# Fitting a Small Helical Binder to a Greasy, Charged Surface

How does a small protein grip a surface that is greasy and charged at once? The target here is a DUF2018 family protein, and the binder is a 71-residue bundle of helices. Greasy target side chains need greasy partners, while the acids and lysines among them need opposite charges.

Target sequence: MDIFDEMFAKTPKEKFIETIKHANLGALENVLEKLLADHIAMIELLEKNNLNENDVANFQMENSLLIDERKNDFYIGLSAQILGHEG
Starting binder sequence: SRRAELEAELARLVEEQGEPFADRLLERLGAAGRSPELRRGAVLWLFHEAQEMPPEELRRFIEEERRRRRR

The target site offers Ile3, Phe4, Met7, Phe8 and Ile76 as greasy surface, with Asp5, Glu6, Glu18 and Asp73 as acids and Lys10, Lys15 and Arg70 as bases. The binder meets it with helices 2, 3 and 4 and the loop after helix 2. Nothing here has been tested at the bench: structures and outcomes alike are computed predictions. Each mutant is compared with the running best, which at first is the starting design.

## Leucine 46 to isoleucine, arginine 60 to isoleucine, glutamate 64 to tyrosine

On binder helix 3, Leu46 packs on target Met7 and Phe8. On helix 4, Arg60 grazes Ile3 and Glu6, and Glu64 grazes Ile3. What do two isoleucines and a tyrosine change?

Prediction: binding is roughly unchanged, and the running best stays. Ile46 keeps both contacts, Ile60 packs on Ile3 and Tyr64 on Phe4. Elsewhere, binder Arg24 and Leu25 lose Phe4, and Arg28 loses its salt bridge to Asp5. Gains and losses plausibly offset.

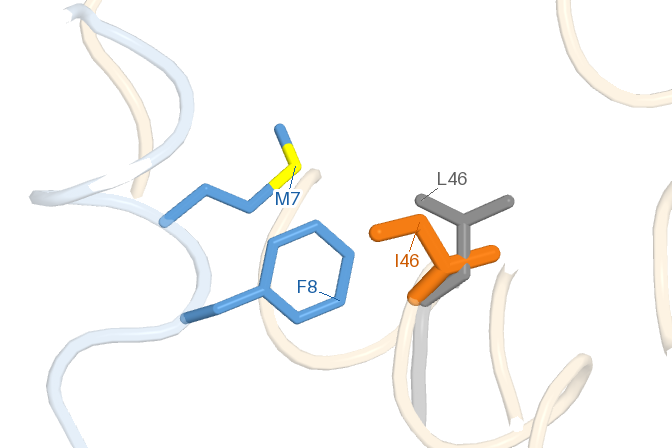
Close-up of leucine 46 to isoleucine near target Met7 and Phe8; the old side chain is gray, the new one orange and the target blue. In every panel, a dashed line is a polar contact in that particular model; the description keeps to bonds found in a majority of the models.

## Arginine 24 to methionine, leucine 38 to tryptophan, glutamate 64 to valine

Binder Arg24, on helix 2, packs on target Phe4. Leu38, on helix 3, packs on Asp73 and Ile76, and Glu64 grazes Ile3. Can this surface take three greasier side chains?

Prediction: the mutant binds far worse, and the running best stays. The model finds no dependable arrangement, so there are no new contacts to read. Tryptophan may simply be too bulky for the place Leu38 fills, though the three replacements cannot be separated.

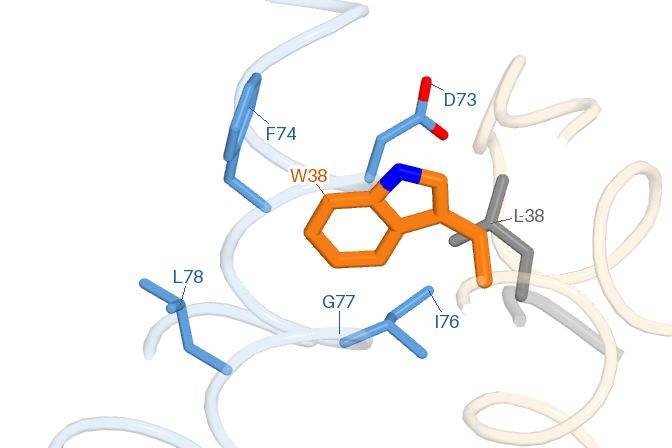
Close-up of leucine 38 to tryptophan, with target Asp73, Phe74, Ile76, Gly77 and Leu78.

## Leucine 38 to histidine, glutamate 49 to serine, glutamate 57 to arginine

Binder Leu38 packs on target Asp73 and Ile76. Glu49, on helix 3, forms salt bridges with Lys10 and Lys15 but sits near Glu18, a like charge. Glu57, on helix 4, sits near Glu6, another like charge. Does rearranging polarity and charge help?

Prediction: the combination is strongly harmful and is set aside. Its docked position is too uncertain to interpret. One likely contributor is histidine 38, whose polar ring is a poorer match for Ile76 than leucine.

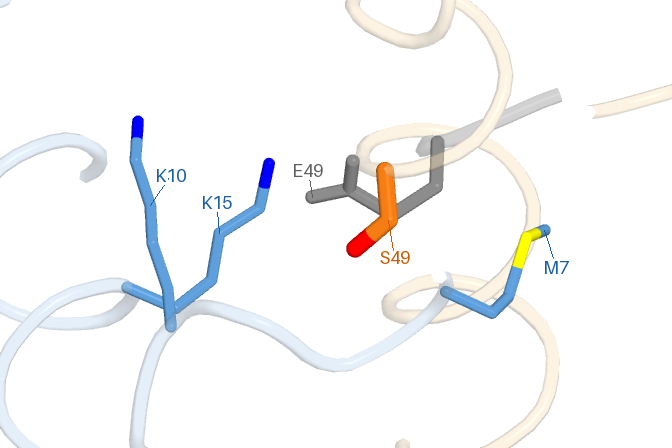
Close-up of glutamate 49 to serine, with target Met7, Lys10 and Lys15.

## Arginine 28 to isoleucine, leucine 29 to glutamine, glycine 41 to glutamate

On binder helix 2, Arg28 packs on target Phe4 and forms a salt bridge with Asp5, while Leu29 packs on Phe8 and Ile76. Gly41, on helix 3, grazes Ile76 and Ala80. What if a charge goes, a greasy residue turns polar and a glycine turns acidic?

Prediction: binding is greatly weakened, and the running best stays. No trustworthy complex emerges. Isoleucine cannot pair with the charge of Asp5, which may be part of the cause.

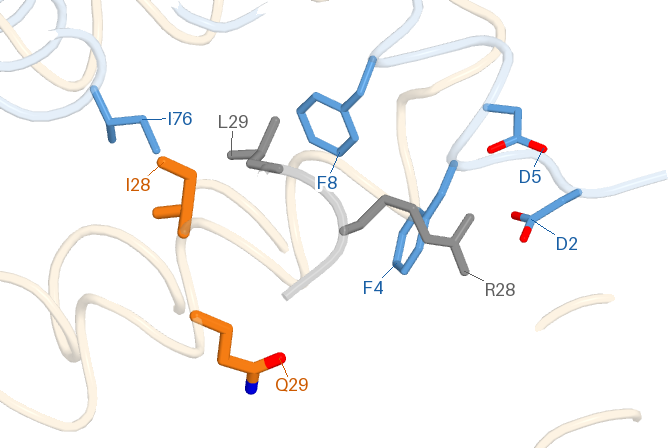
Close-up of arginine 28 to isoleucine and leucine 29 to glutamine, laid onto the earlier design's pose, with target Asp2, Phe4, Asp5, Phe8 and Ile76.

## Leucine 29 to lysine, alanine 31 to serine, alanine 42 to glutamate

Binder Leu29 packs on target Phe8 and Ile76. Loop residue Ala31 grazes Asp73 and Ile76, and Ala42, on helix 3, grazes Ile76. Will this region accept polar and charged side chains?

Prediction: the mutant is far worse at binding and is not carried forward. Its placement on the target is unresolved. Charged groups at 29 and 42 probably suit greasy Ile76 poorly.

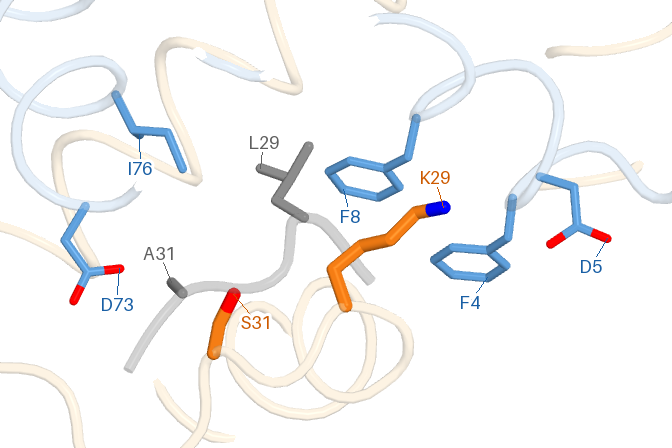
Close-up of leucine 29 to lysine and alanine 31 to serine, with target Phe4, Asp5, Phe8, Asp73 and Ile76.

## Alanine 32 to tyrosine, leucine 44 to alanine, glutamate 49 to glutamine

Binder loop residue Ala32 makes a backbone hydrogen bond to target Asp73. Leu44, on helix 3, packs on Ala80, and Glu49 bridges Lys10 and Lys15. Can a larger loop residue make up for a smaller residue and a lost charge?

Prediction: binding is about the same, so the running best stays. Tyr32 keeps the backbone bond and adds packing and a hydrogen bond to Arg70. Gln49 packs on Met7, and its side chain hydrogen-bonds to Met7's backbone and to Lys15. Ala44 only grazes Ala80. Binder Glu65 gains Phe4 as Arg24 loses it. The new contacts may balance the missing salt bridges.

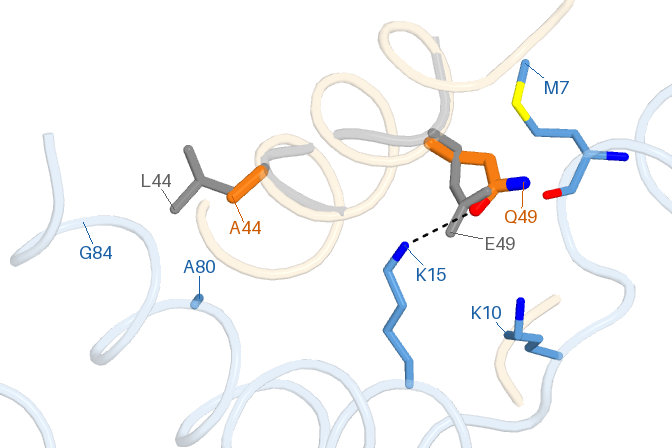
Close-up of leucine 44 to alanine and glutamate 49 to glutamine, with target Met7, Lys10, Lys15, Ala80 and Gly84.

## Leucine 29 to methionine, leucine 38 to asparagine, glutamate 49 to methionine

Binder Leu29 packs on target Phe8 and Ile76, Leu38 on Asp73 and Ile76, and Glu49 bridges Lys10 and Lys15. Is methionine a fair substitute at 29 and 49, with asparagine at 38?

Prediction: this mutant is expected to be much worse, and the running best stays. The modelled complex is not reliable enough to show contacts. Polar asparagine is a plausible mismatch for Ile76, but the trial does not isolate it.

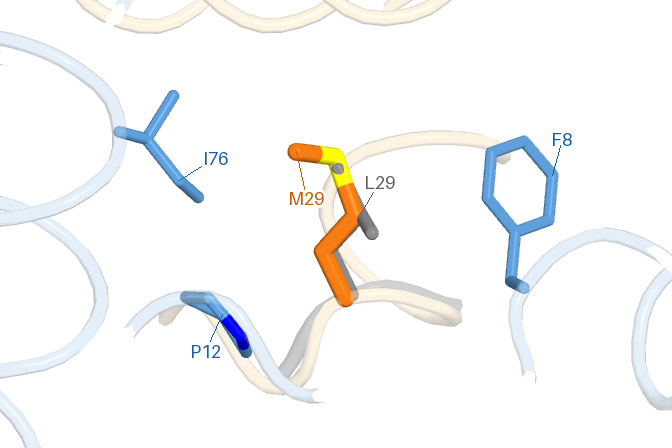
Close-up of leucine 29 to methionine, with target Phe8, Pro12 and Ile76.

## Glycine 33 to serine, leucine 44 to isoleucine, phenylalanine 61 to leucine

Binder loop residue Gly33 makes a backbone hydrogen bond to target Asp73. Leu44 packs on Ala80, and Phe61, on helix 4, packs on Ile3, Phe4 and Met7. What do these modest changes in size and polarity do?

Prediction: the mutant binds better, and all three replacements enter the running best. Ser33 keeps the backbone bond and adds one from its side chain to Asp73, a reasonable source of help. Ile44 still packs on Ala80, while Leu61 keeps Ile3 and Met7 but not Phe4. Binder Glu49 gains Phe8 and loses its Lys10 salt bridge.

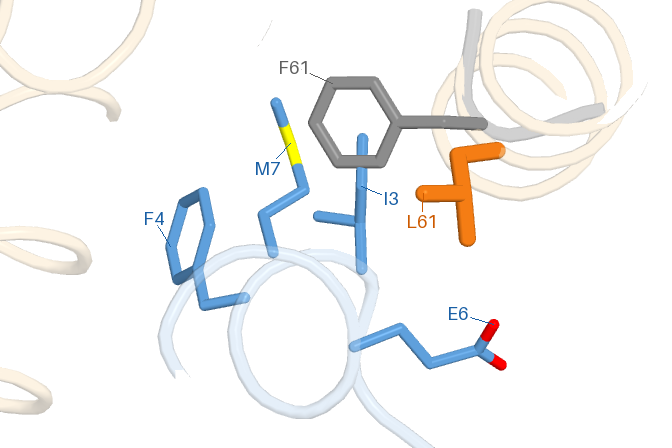
Close-up of phenylalanine 61 to leucine, with target Ile3, Phe4, Glu6 and Met7.

## Leucine 46 to tryptophan, histidine 48 to threonine, arginine 60 to asparagine

Binder Leu46 packs on target Met7 and Phe8. His48, on helix 3, hydrogen-bonds to Lys15 and packs on Leu83, and Arg60 now forms a salt bridge with Glu6. Does a large aromatic at 46 repay the other two losses?

Prediction: binding is sharply reduced, and the running best stays. No settled interface can be described. Tryptophan may be too large for position 46, and asparagine lacks the charge to pair with Glu6.

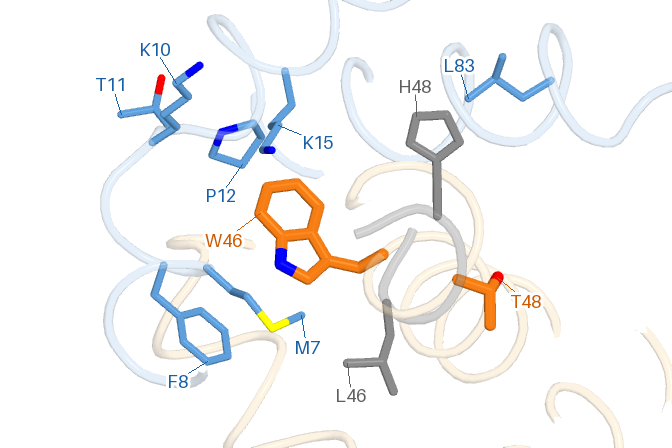
Close-up of leucine 46 to tryptophan and histidine 48 to threonine, with target Met7, Phe8, Lys10, Thr11, Pro12, Lys15 and Leu83.

## Leucine 25 to valine, tryptophan 45 to tyrosine, leucine 46 to alanine

Binder Leu25, on helix 2, packs on target Phe4 and Phe8. Trp45, on helix 3, packs on Phe8, Pro12, Lys15 and Ile76, and Leu46 on Met7 and Phe8. What happens when all three shrink?

Prediction: binding is greatly strengthened, and the trio joins the running best. Val25 keeps both contacts. Tyr45 trades Pro12 for Ser79, and Ala46 keeps only Phe8. Binder Leu26 now reaches Ile76, Arg28 reaches Phe8 and Leu29 reaches Pro12. Three hydrogen bonds disappear: Gly30's backbone to Asn72, Ser33's side chain to Asp73 and His48 to Lys15. Smaller side chains may let their neighbors pack better.

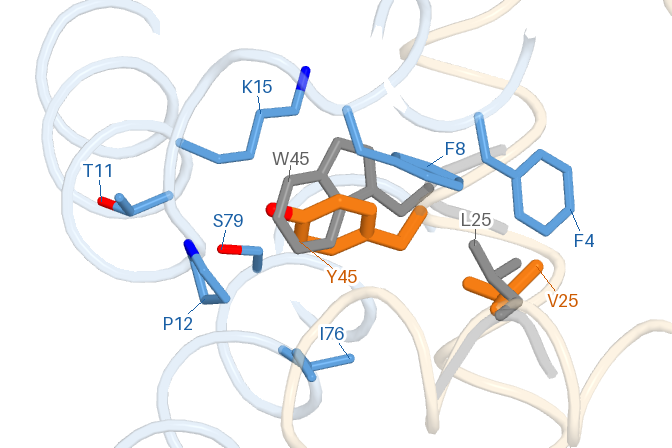
Close-up of leucine 25 to valine and tryptophan 45 to tyrosine, with target Phe4, Phe8, Thr11, Pro12, Lys15, Ile76 and Ser79.

## Arginine 28 to lysine, leucine 38 to tyrosine, tyrosine 45 to phenylalanine

Binder Arg28 packs on target Phe4 and Phe8, bridges Asp5 and hydrogen-bonds to Phe8's backbone. Leu38 packs on Asp73 and Ile76, and Tyr45 on Phe8, Lys15, Ile76 and Ser79. Are these near relatives good enough?

Prediction: the set is very harmful, and the running best stays. The model does not commit to a binding position. Tyrosine 38 is bulkier and more polar than leucine, a possible cause; the other two replacements remain unresolved.

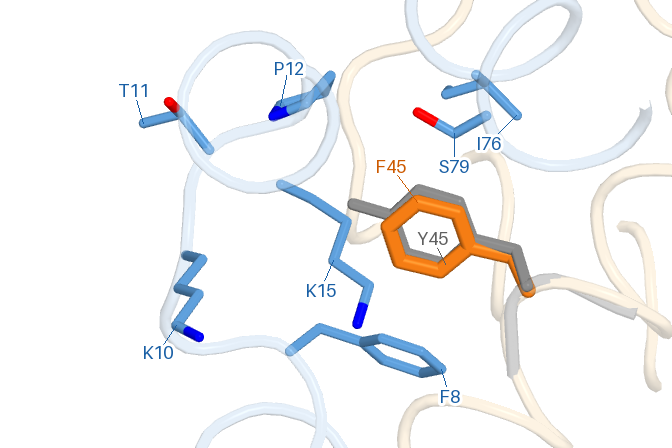
Close-up of tyrosine 45 to phenylalanine, with target Phe8, Lys10, Thr11, Pro12, Lys15, Ile76 and Ser79.

## Glycine 41 to alanine, alanine 42 to leucine, tyrosine 45 to arginine

On binder helix 3, Gly41 grazes target Ala80, Ala42 grazes Ile76, and Tyr45 packs on Phe8, Lys15, Ile76 and Ser79. Can this face carry more bulk and a positive charge?

Prediction: the mutant binds much worse and is dropped. Its contacts cannot be assigned. Arginine 45 would bring a positive charge toward Lys15, a likely but unisolated problem.

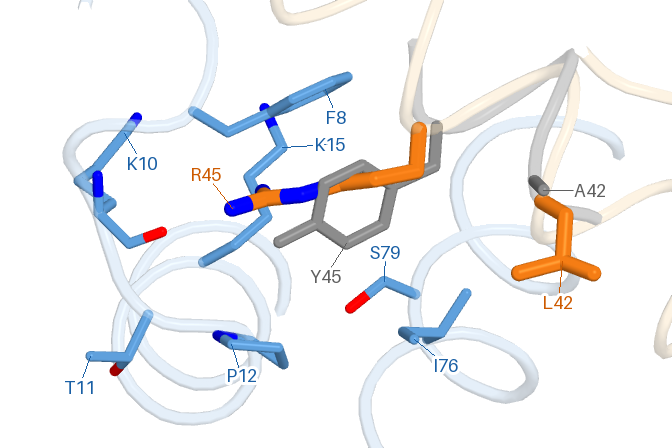
Close-up of alanine 42 to leucine and tyrosine 45 to arginine, laid onto the earlier design's pose, with target Phe8, Lys10, Thr11, Pro12, Lys15, Ile76 and Ser79.

## Alanine 32 to histidine, glycine 41 to alanine, isoleucine 62 to valine

Binder Ala32 offers target Asp73 a backbone hydrogen bond, Gly41 grazes Ala80, and Ile62, on helix 4, has no steady target contact. Is there anything to gain at these quiet positions?

Prediction: binding is improved, and all three replacements are carried forward. His32 keeps the backbone bond and packs on Arg70, which its larger side chain may explain. Ala41 grazes Ile76, Gly77 and Ala80, and Val62 still touches nothing steadily. Gly30's backbone bond to Asn72 returns, though binder Glu52 now sits near Glu18, a like charge.

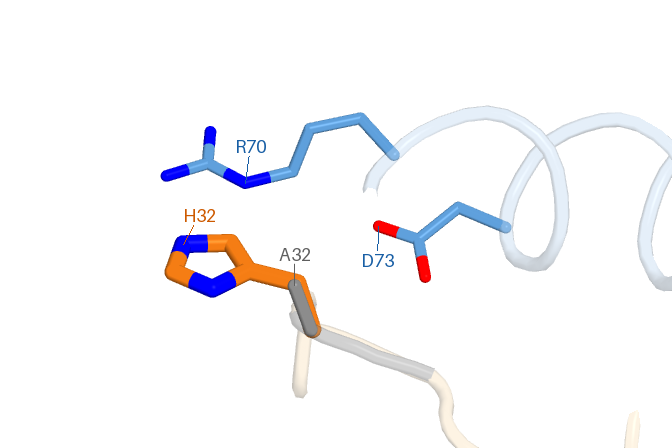
Close-up of alanine 32 to histidine, with target Arg70 and Asp73.

## Histidine 32 to tyrosine, glutamate 49 to aspartate, leucine 61 to tyrosine

Binder His32 packs on target Arg70 and keeps its backbone bond to Asp73. Glu49 packs on Met7, Phe8 and Lys15 and bridges Lys10 and Lys15. Leu61 packs on Ile3, Phe4 and Met7. Do two tyrosines and a shorter acid serve as well?

Prediction: the mutant is far worse, and the running best stays. Tyr32 and Tyr61 keep the listed contacts. Asp49 loses its Lys10 bridge and its packing on Lys15, perhaps because it is shorter, and binder Glu52 also loses Lys10. These losses only partly account for so large a drop.

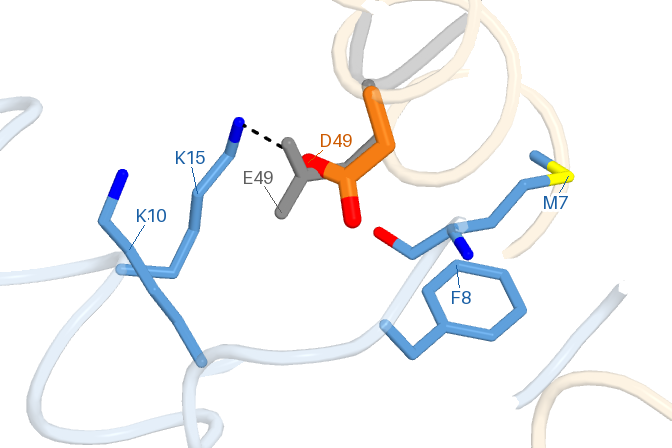
Close-up of glutamate 49 to aspartate, with target Met7, Phe8, Lys10 and Lys15.

## Arginine 24 to lysine, glutamate 37 to glutamine, arginine 60 to glutamate

Binder Arg24 grazes target Phe4, and Glu37, on helix 3, grazes Gln81. Arg60 packs on Ile3 and bridges Glu6. What follows when the charge at 60 is reversed?

Prediction: binding is weakened, plainly but not drastically, and the running best stays. Lys24 packs on Phe4, Gln37 loses its slight contact, and Glu60 only grazes Ile3. The Glu6 bridge is gone, and repulsion between two acids is a likely reason.

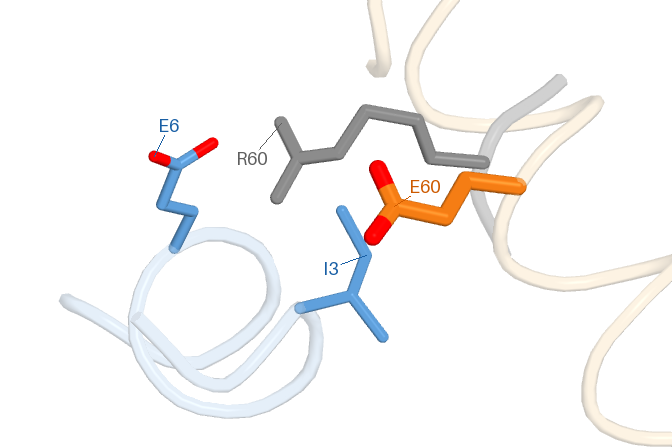
Close-up of arginine 60 to glutamate, with target Ile3 and Glu6.

## Leucine 29 to glutamine, glutamate 37 to tyrosine, alanine 50 to serine

Binder Leu29 packs on target Phe8, Pro12 and Ile76, and its backbone hydrogen-bonds to Asn72. Glu37 grazes Gln81, and Ala50, on helix 3, grazes Met7. Can new hydrogen bonds stand in for greasy contact?

Prediction: the mutant binds worse, and the running best stays. Gln29 loses Ile76, though its side chain hydrogen-bonds to Lys10's backbone and its own backbone bond survives. Tyr37 packs on Gly77 and hydrogen-bonds to Gln81, Ser50 still grazes Met7, and binder Glu52 bridges Lys15. Polar glutamine is probably a poor exchange for leucine beside Ile76.

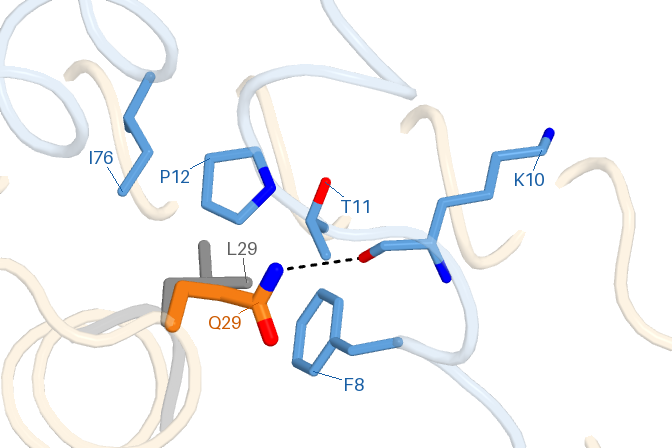
Close-up of leucine 29 to glutamine, with target Phe8, Lys10, Thr11, Pro12 and Ile76.

## Arginine 24 to phenylalanine, arginine 28 to asparagine, alanine 42 to asparagine

Binder Arg24 grazes target Phe4, and Ala42 grazes Ile76. Arg28 packs on Phe4 and Phe8, bridges Asp5 and hydrogen-bonds to Phe8's backbone. Does an added aromatic compensate for a missing charge?

Prediction: binding is severely reduced, and the running best stays. The interface cannot be modelled with confidence. Asparagine has no charge to offer Asp5, which may contribute.

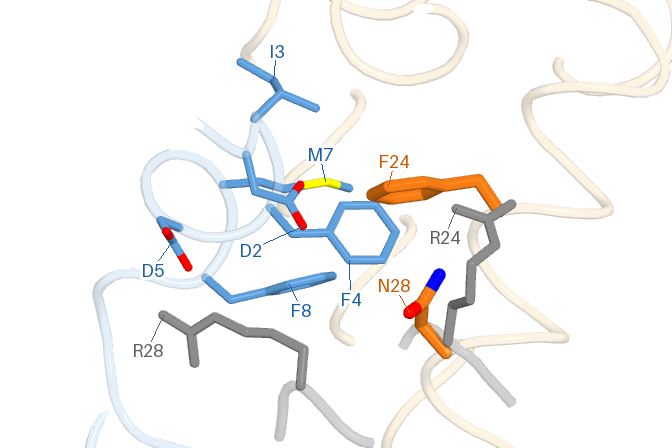
Close-up of arginine 24 to phenylalanine and arginine 28 to asparagine, laid onto the earlier design's pose, with target Asp2, Ile3, Phe4, Asp5, Met7 and Phe8.

## Valine 25 to isoleucine, histidine 32 to alanine, serine 33 to glycine

Binder Val25 packs on target Phe4 and Phe8. His32 packs on Arg70, and both His32 and Ser33 make backbone hydrogen bonds to Asp73. How much depends on these side chains?

Prediction: the mutant is much worse, and the running best stays. Yet Ile25 keeps both contacts, both backbone bonds persist, and Ala32 packs on Glu69 and Arg70. Binder Arg24 gains Phe4, while Met53 loses Ile3. The contacts do not explain the size of the fall.

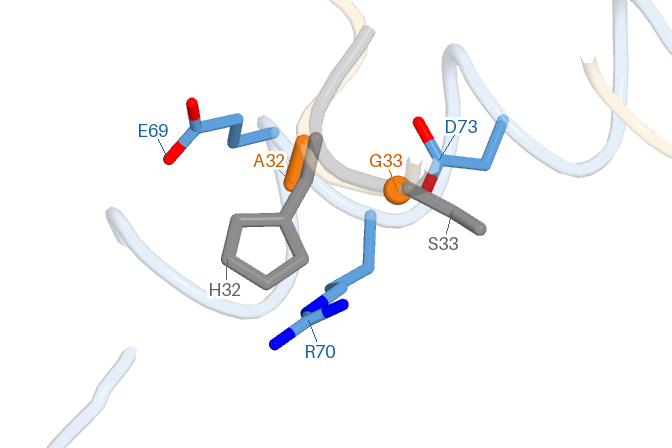
Close-up of histidine 32 to alanine and serine 33 to glycine, with target Glu69, Arg70 and Asp73.

## The overall best design

The overall best is the mutant that added histidine 32, alanine 41 and valine 62 to the earlier gains: serine 33, isoleucine 44, leucine 61, valine 25, tyrosine 45 and alanine 46. It is predicted to bind far better than the starting design.

Final binder sequence: SRRAELEAELARLVEEQGEPFADRVLERLGAHSRSPELRRAAVIYAFHEAQEMPPEELRRLVEEERRRRRR

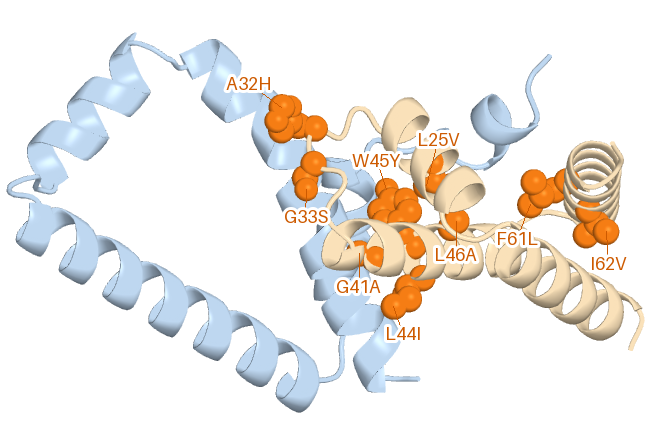
The whole final complex, with the target pale blue, the binder pale orange and the side chains that differ from the start as orange spheres.

## What this target wants from a binder

The predictions favor a greasy core on the binder. Leu29 and Leu38 meet target Ile76, and every mutant that replaces either is predicted to bind worse, whether the newcomer is polar, charged or simply different in shape. Val25, Tyr45 and Ala46 arrive together in a strongly improved mutant, so their credit is shared. Tryptophan at 46 and arginine or phenylalanine at 45 appear only in much worse ones. On helix 4, Leu61 covers Ile3, Phe4 and Met7.

Charge should be matched. Arg28 faces Asp5, and isoleucine, lysine and asparagine there all accompany large predicted losses. Arg60 suits Glu6, where an acid looks unwise. Glu49 serves Lys10 and Lys15; glutamine is tolerated in one mutant, while serine, methionine and aspartate occur in much worse ones.

In the loop, the backbones of residues 30, 32 and 33 hydrogen-bond to Asn72 and Asp73, with histidine 32 and serine 33 in the best design. Position 42 is best left as alanine, since glutamate, leucine and asparagine all coincide with large losses; glutamate at 41 does too. Because replacements were always made in groups, these are patterns the predictions favor, not proven effects of single residues.